The target is a MADS-box domain-containing protein from Pleosporales, and the sequence here may be just one domain of it. The starting design is a 66-residue minibinder. All structures and outcomes below are computer predictions, with nothing measured at the bench.

Target: MPTCQKPQAHAQSKARRAANNNYLKLCATLYEKLGKLCLEYGAEIYFIARRNGRITGFITPDEGGEPWSPPSQQSLSKMYPPPVLKSPANCRRARHKRAKAIHRETNSQHDARETTANVSSAD

Starting design: HETIFERAHRELEGMSEGERRRFLRAFMRRVMEEGKILSPEARAFARALRREMPGLFRLAVRVVAQ

Co-folded model of the target and the binder:
Amino acid sequence: MPTCQKPQAHAQSKARRAANNNYLKLCATLYEKLGKLCLEYGAEIYFIARRNGRITGFITPDEGGEPWSPPSQQSLSKMYPPPVLKSPANCRRARHKRAKAIHRETNSQHDARETTANVSSAD
Amino acid sequence: HETIFERAHRELEGMSEGERRRFLRAFMRRVMEEGKILSPEARAFARALRREMPGLFRLAVRVVAQ
């Protein structure tokens, strides 16, 4: 009798491979946007990401040709004017989706807003 | 007083499409290796490519992003 484990294991492996491929494609798209910032605007950029134990990134040179190093976290915290630093909690799309899906106040999701704004969800 | 970027732009204008792609790929790798990608001259070159040769601009971005 064939076991259900083999079809499920195959499907899970296939889904994992697809997710990894999608991640790499999204990284490539991101790096192209970072490349545009570098080429058109002269931005110095230090980006690295870790996922599943693997590190990928995009690091531009500085004026001397060495990999650019960002200021330390302590230096950033002391800078004036303070740098504008974004996080997933401050991302406009993530904040919008969280506000729509997750209710922080007791009753904001079931106010008149839900009944009046059904068709045109204001984002 | 012609910069390496101005010369590259002029040479690209005289090349076939296949030659342009090979030349630009090699040139952009050299620019990155020498740390010249952030210079004002490199920026002007990139903007000229985007304006005049958008397919080559996209190639330059890919070289930088690989």

The binder lays its third and fourth helices against a target helix running through Y31, E32, K36, L39, E40 and Y41. Binder R50 and R62 form salt bridges with target E40 and E32, while binder I37, A46 and V64 gather around target L39. From a binder loop, L38 reaches the target's G42, E44 and D62. Every swap is in the binder, and each trial is compared with the working design, the best one so far.

Q: Trial 1 makes L38->S, R43->M and R62->K. L38 rests on target G42, E44 and D62, R43 lies against target E40 and Y41, and R62 pairs with target E32. How does the variant fare?

A: By the model, it is far less likely to bind, and it has no reliable pose. Shrinking L38 and removing a positive charge beside an acidic surface could both hurt, but the three swaps cannot be separated.

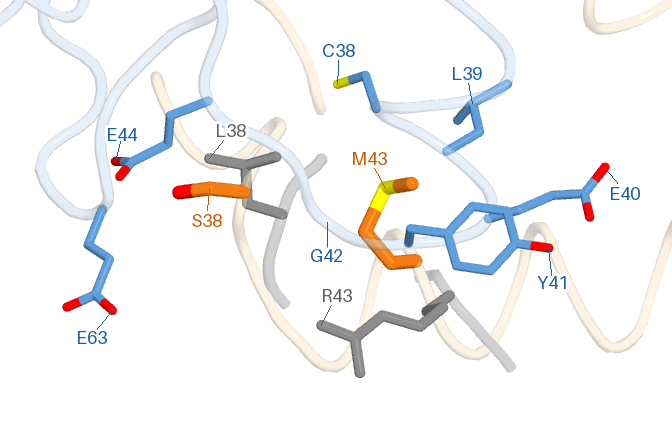
L38->S and R43->M laid onto the earlier pose near target E40, Y41 and E44, with old side chains gray, new ones orange and target residues blue. Dashes in these pictures mark polar contacts in a single prediction; the discussion ignores those that don't recur across predictions.

Q: Trial 2 tries R47->I, R50->M and F57->Y. R47 hydrogen-bonds to the backbone of target E40, R50 forms a salt bridge with E40, and F57 covers target K36 and E40. What happens?

A: Binding becomes much less likely in the model, which cannot place the binder with confidence. Isoleucine and methionine side chains cannot donate hydrogen bonds, so E40 plausibly loses two partners at once.

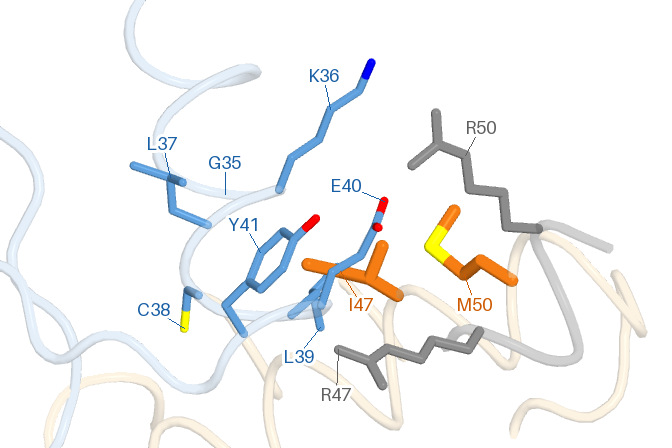
R50->M and R47->I laid onto the earlier pose near target K36, E40 and Y41.

Q: Trial 3 combines R43->A, R50->G and A65->L. Both arginines touch target E40, and A65 sits against target Y31 and E32. What is the result?

A: The model finds this variant far less likely to bind and settles on no pose. Two long side chains are stripped away, glycine may loosen the helix, and leucine may crowd Y31; any of these could be responsible.

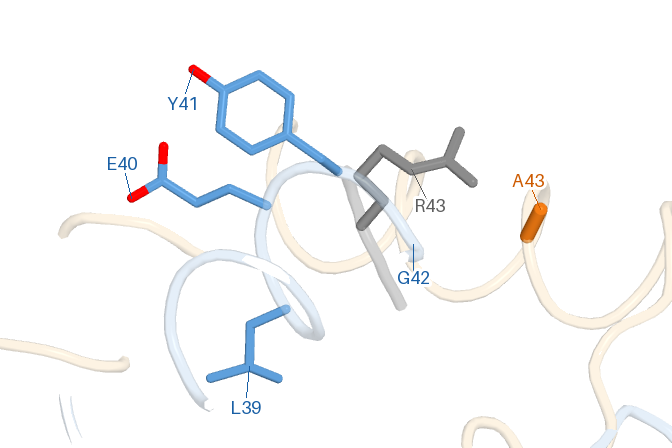
R43->A laid onto the earlier pose near target E40, Y41 and G42.

Q: Trial 4 makes only R43->K, where arginine lies against target E40 and Y41. What does that do?

A: The design is less likely to bind, by the model. Lysine touches the same two residues, and binder V61 gains contact with target L39, so the contacts do not explain the drop. Arginine's broad, flat tip may suit this surface better than lysine's amine.

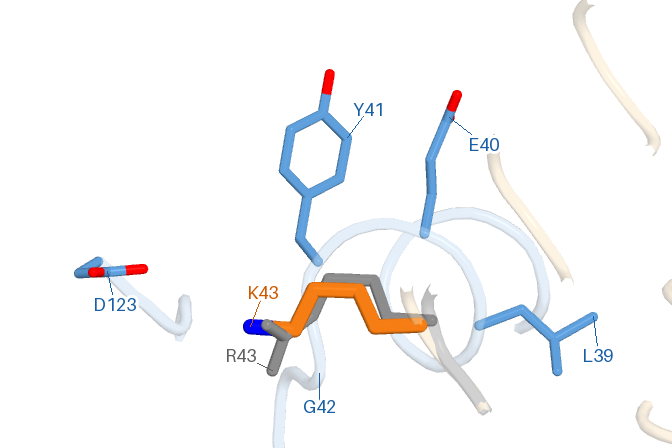
R43->K beside target E40 and Y41.

Q: Trial 5 brings V31->L, L38->N, R50->H and V61->L. V31 has no lasting target contact, L38 rests on target G42, E44 and D62, R50 pairs with target E40, and V61 touches target E32 and K36. How does it compare?

A: It is far more likely to bind, by the model, and becomes the working design. N38 hydrogen-bonds to target E44 and the backbone of P61, and nestles against D62 and E63. H50 hydrogen-bonds to target E40, L61 leans on target K36, and L31 stays off the target. Binder M28 also reaches target L39, and R43 reaches target G42. A small amide plausibly suits the acidic loops better than leucine, though no one swap can claim the gain.

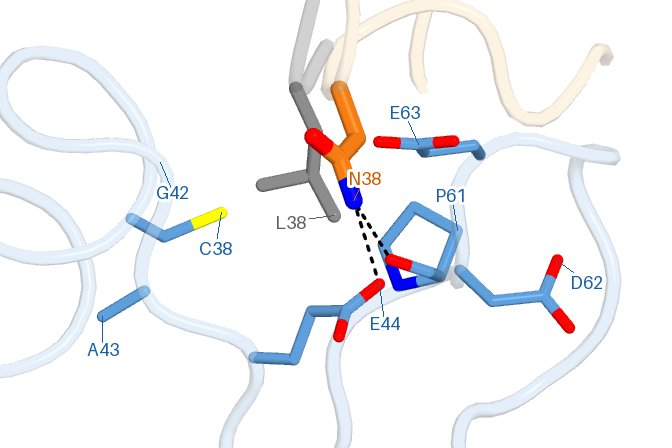
L38->N among target E44, P61, D62 and E63.

Q: Trial 6 makes G35->N, R47->K, H50->R and R62->Y. G35 grazes target P61 and G65, R47 and H50 hydrogen-bond to target E40, and R62 now only brushes target E32. What follows?

A: The predicted chance of binding falls sharply, leaving no dependable pose. Arginine at binder position 50 was tolerated in the starting design, so the other swaps may matter more, but none is isolated.

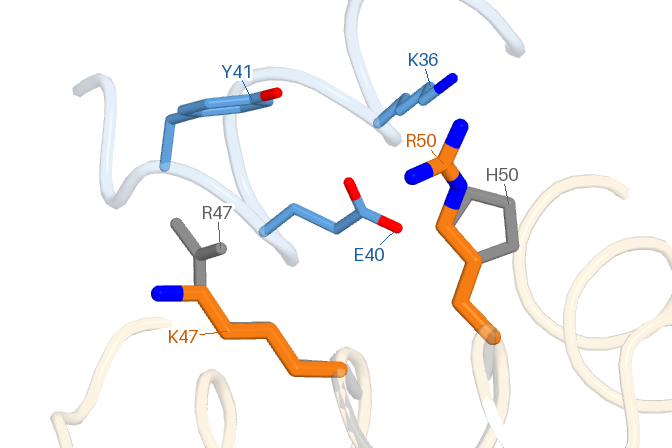
H50->R and R47->K laid onto the earlier pose near target K36, E40 and Y41.

Q: Trial 7 tests I37->K, R43->Y, R62->H and A65->S. I37 touches target C38, L39 and P61, R43 touches target E40 and G42, R62 grazes target E32, and A65 meets target Y31 and E32. Where does this lead?

A: To a design the model rates much less likely to bind and cannot dock convincingly. A charge on the nonpolar patch around target L39 is one possible cause, and losing R43 is another.

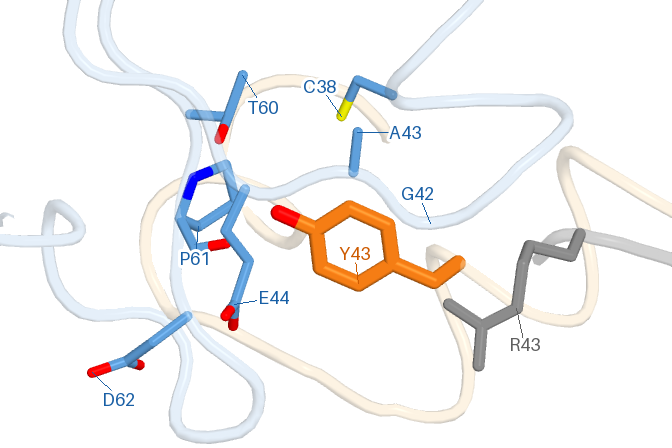
R43->Y laid onto the earlier pose near target C38, G42 and E44.

Q: Trial 8 joins R47->K, H50->R, L61->K and V64->P. R47 and H50 hold target E40, L61 leans on target K36, and V64 sits on target L39 and F58. What does the model say?

A: The variant is far less likely to bind, with no trustworthy pose. Proline may break the fourth helix, and lysine may be repelled by target K36. The swaps shared with trial 6 could also contribute.

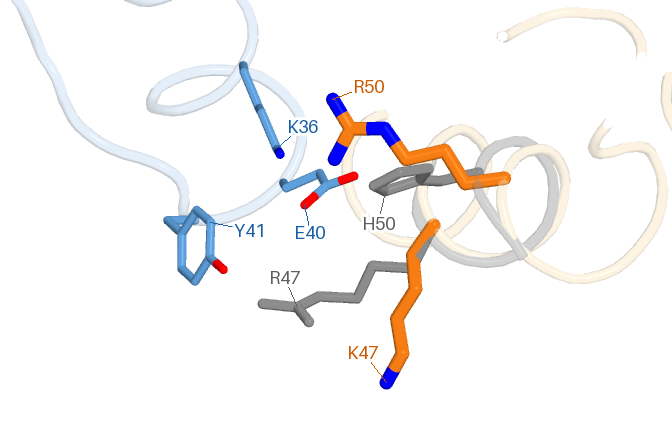
H50->R and R47->K laid onto the earlier pose beside target K36 and E40.

Q: Trial 9 makes R43->W alone, replacing a side chain that lies on target E40 and G42. What is its effect?

A: Binding is much less likely, by the model, and no clear pose emerges. Tryptophan is bulky, rigid and uncharged. Together with trial 4, this suggests that both arginine's shape and its charge matter here.

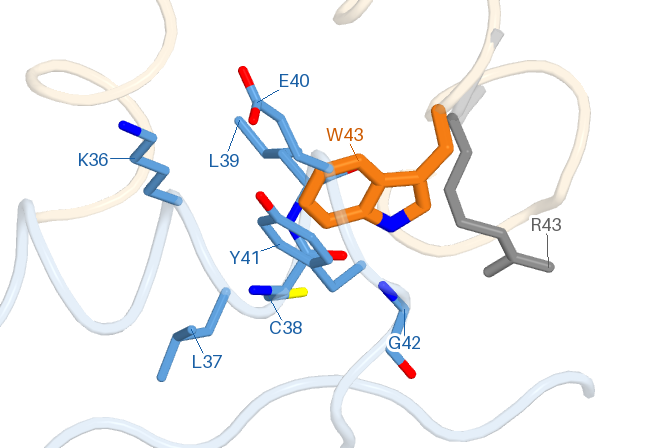
R43->W laid onto the earlier pose near target E40, Y41 and G42.

Q: Trial 10 tries I37->Y, F57->A and V64->Y. I37 and V64 both touch target L39, and F57 covers target K36 and E40. How does it turn out?

A: The model judges it far less likely to bind and offers no firm placement. Two tyrosines may overfill the space around L39, while alanine gives up the ring that covered K36.

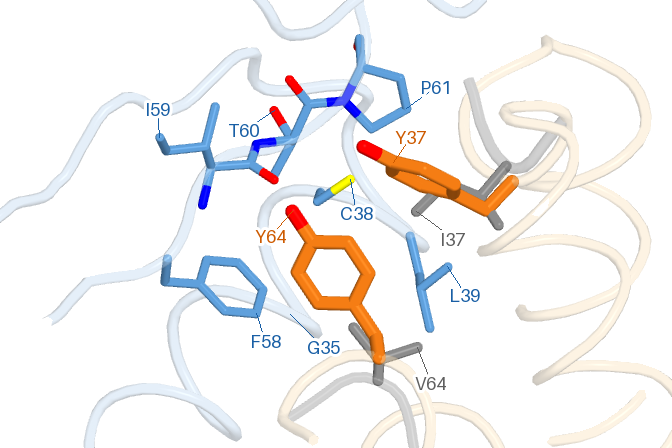
V64->Y and I37->Y laid onto the earlier pose near target C38, L39, F58 and P61.

Q: Trial 11 is N38->K, at the residue that hydrogen-bonds to target E44 and the P61 backbone. What happens?

A: The design is much less likely to bind in the model, and its pose is uncertain. Despite the nearby acids, a positive charge is not enough. The site probably favors a shorter side chain, such as asparagine or the original leucine.

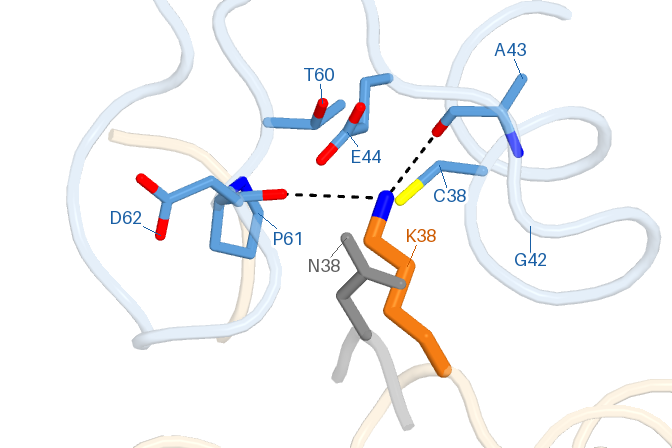
N38->K near target E44, P61 and D62.

Q: Trial 12 is R62->A, where arginine only just reaches target E32. What is the outcome?

A: This variant is far less likely to bind, by the model. A62 makes no lasting target contact, and binder N38 loses touch with target E63. These small changes do not account for so large a drop; longer-range attraction to the acidic target may be involved.

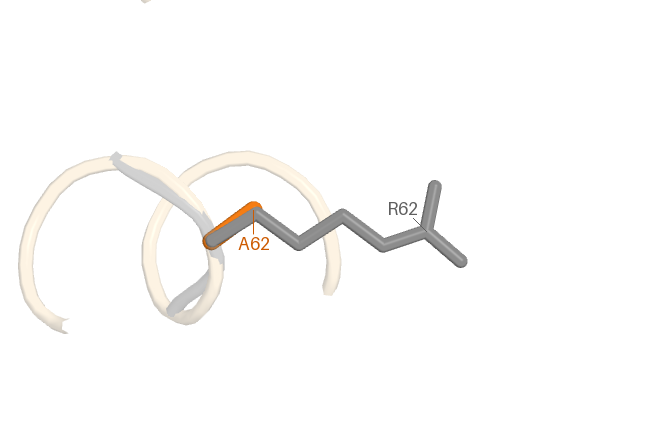
R62->A, with the old binder laid onto the new pose and no target residue close enough to draw.

Q: Trial 13 makes L12->I in the first helix, where leucine has no regular contact with the target. What results?

A: The model finds it about as likely to bind, and the working design stays unchanged. I12 is also off the interface, although binder R47 now lies against target E40. Similar side chains far from the target may simply be interchangeable here.

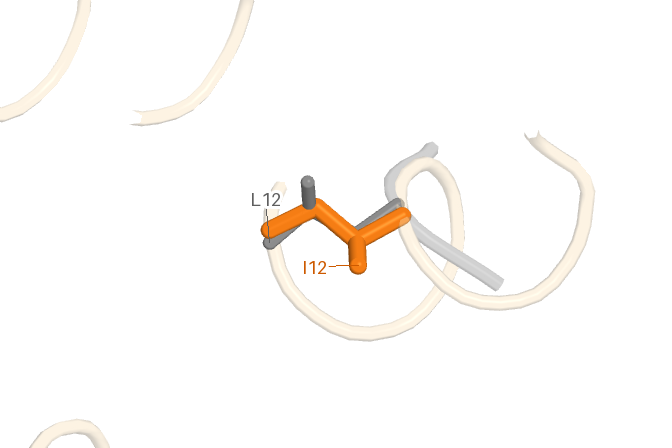
L12->I, with no target residue close enough to draw.

Q: Trial 14 makes H9->M, also in the first helix and without steady target contact. What does it do?

A: The design is more likely to bind, by the model, and the swap is kept. M9 stays off the target, but binder R43 gains a salt bridge to target E63. Binder N38 trades its contacts with target E44, D62 and E63 for C38 and G42. The effect seems indirect, perhaps through the packing of the binder's own helices.

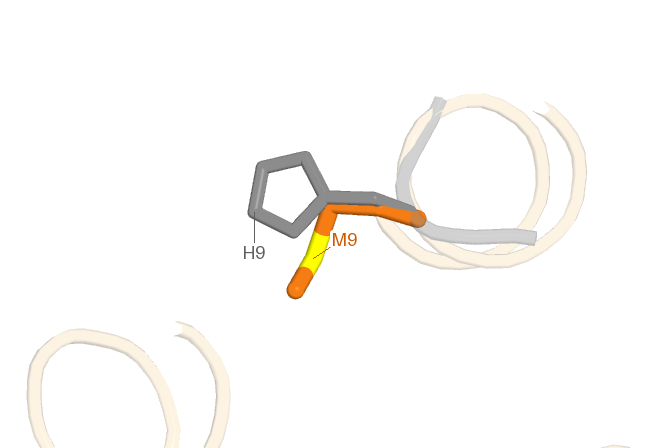
H9->M, with no target residue near enough to show.

Q: Trial 15 combines K36->R, I37->L and A42->M. Of these binder residues, only I37 steadily touches the target, at C38 and P61. How does it fare?

A: The model rates it more likely to bind, so all three swaps enter the working design. L37 and M42 both settle on target L39, while R36 stays clear. Binder N38 returns to its contacts from before trial 14, and R43 loses its bridge to target E63. Fuller nonpolar cover of L39 is a plausible reason, though the swaps are not tested separately.

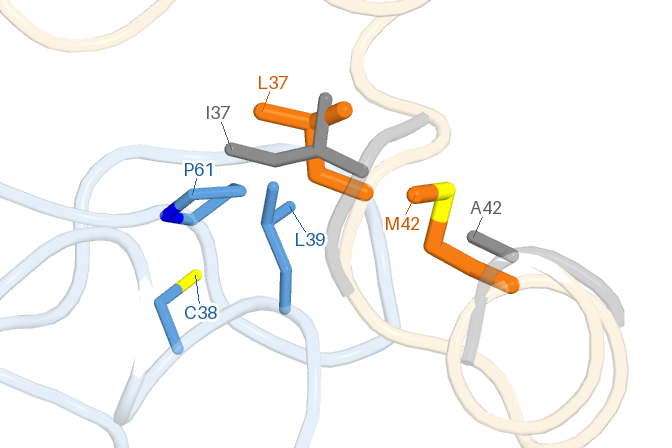
I37->L and A42->M beside target C38, L39 and P61.

Q: Trial 16 makes A46->V, R62->I and A65->R. A46 sits on target L39 and E40, R62 grazes target E32, and A65 meets target Y31 and E32. What comes of it?

A: Binding is far less likely, by the model, and no pose is convincing. Larger side chains may not fit where the alanines sit, and losing R62 was already costly in trial 12.

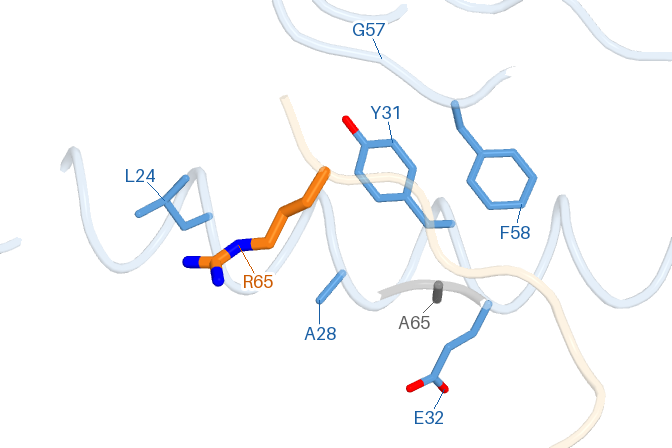
A65->R laid onto the earlier pose near target A28, Y31 and E32.

Q: Trial 17 is F57->K, at the ring covering target K36 and E40. What is the result?

A: The variant is much less likely to bind in the model, which finds no secure pose. Lysine could pair with E40, but it probably covers the side-chain stems less well and brings a like charge close to K36.

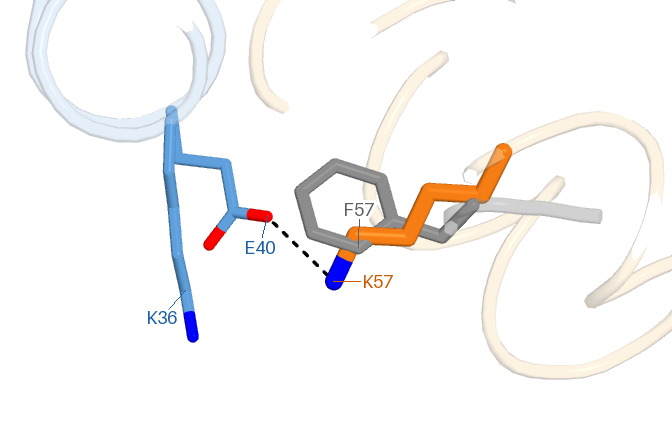
F57->K beside target K36 and E40.

The best design overall comes from trial 15 and carries the swaps of trials 5, 14 and 15. By the model, it is far more likely to bind than the starting design, and its interface is predicted with confidence.

Final design: HETIFERAMRELEGMSEGERRRFLRAFMRRLMEEGRLNSPEMRAFARALHREMPGLFRLALRVVAQ

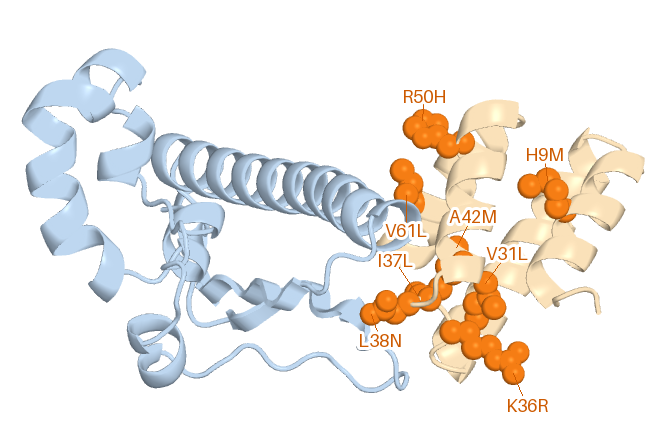
The whole final complex, with the target pale blue, the binder pale orange and side chains that differ from the start as orange spheres.

The predictions favor a binder that surrounds target L39 with nonpolar side chains, here M28, L37, M42, A46 and V64, and offers target E40 hydrogen bonds, here from R47 and H50. They favor a short amide at binder position 38, facing target E44 and the P61 backbone. Binder F57 and L61 provide nonpolar cover for target K36, and the small A65 fits against target Y31 and E32.

Single swaps give the firmest guidance: keep arginine at binder positions 43 and 62, and avoid lysine at 38 and 57, even with target acids nearby. Combined swaps suggest, less certainly, avoiding tyrosine or charge around target L39, bulk at binder positions 46 and 65, and proline in the fourth helix. Positions away from the interface also count, since methionine at binder position 9 improves predicted binding without any steady contact with the target.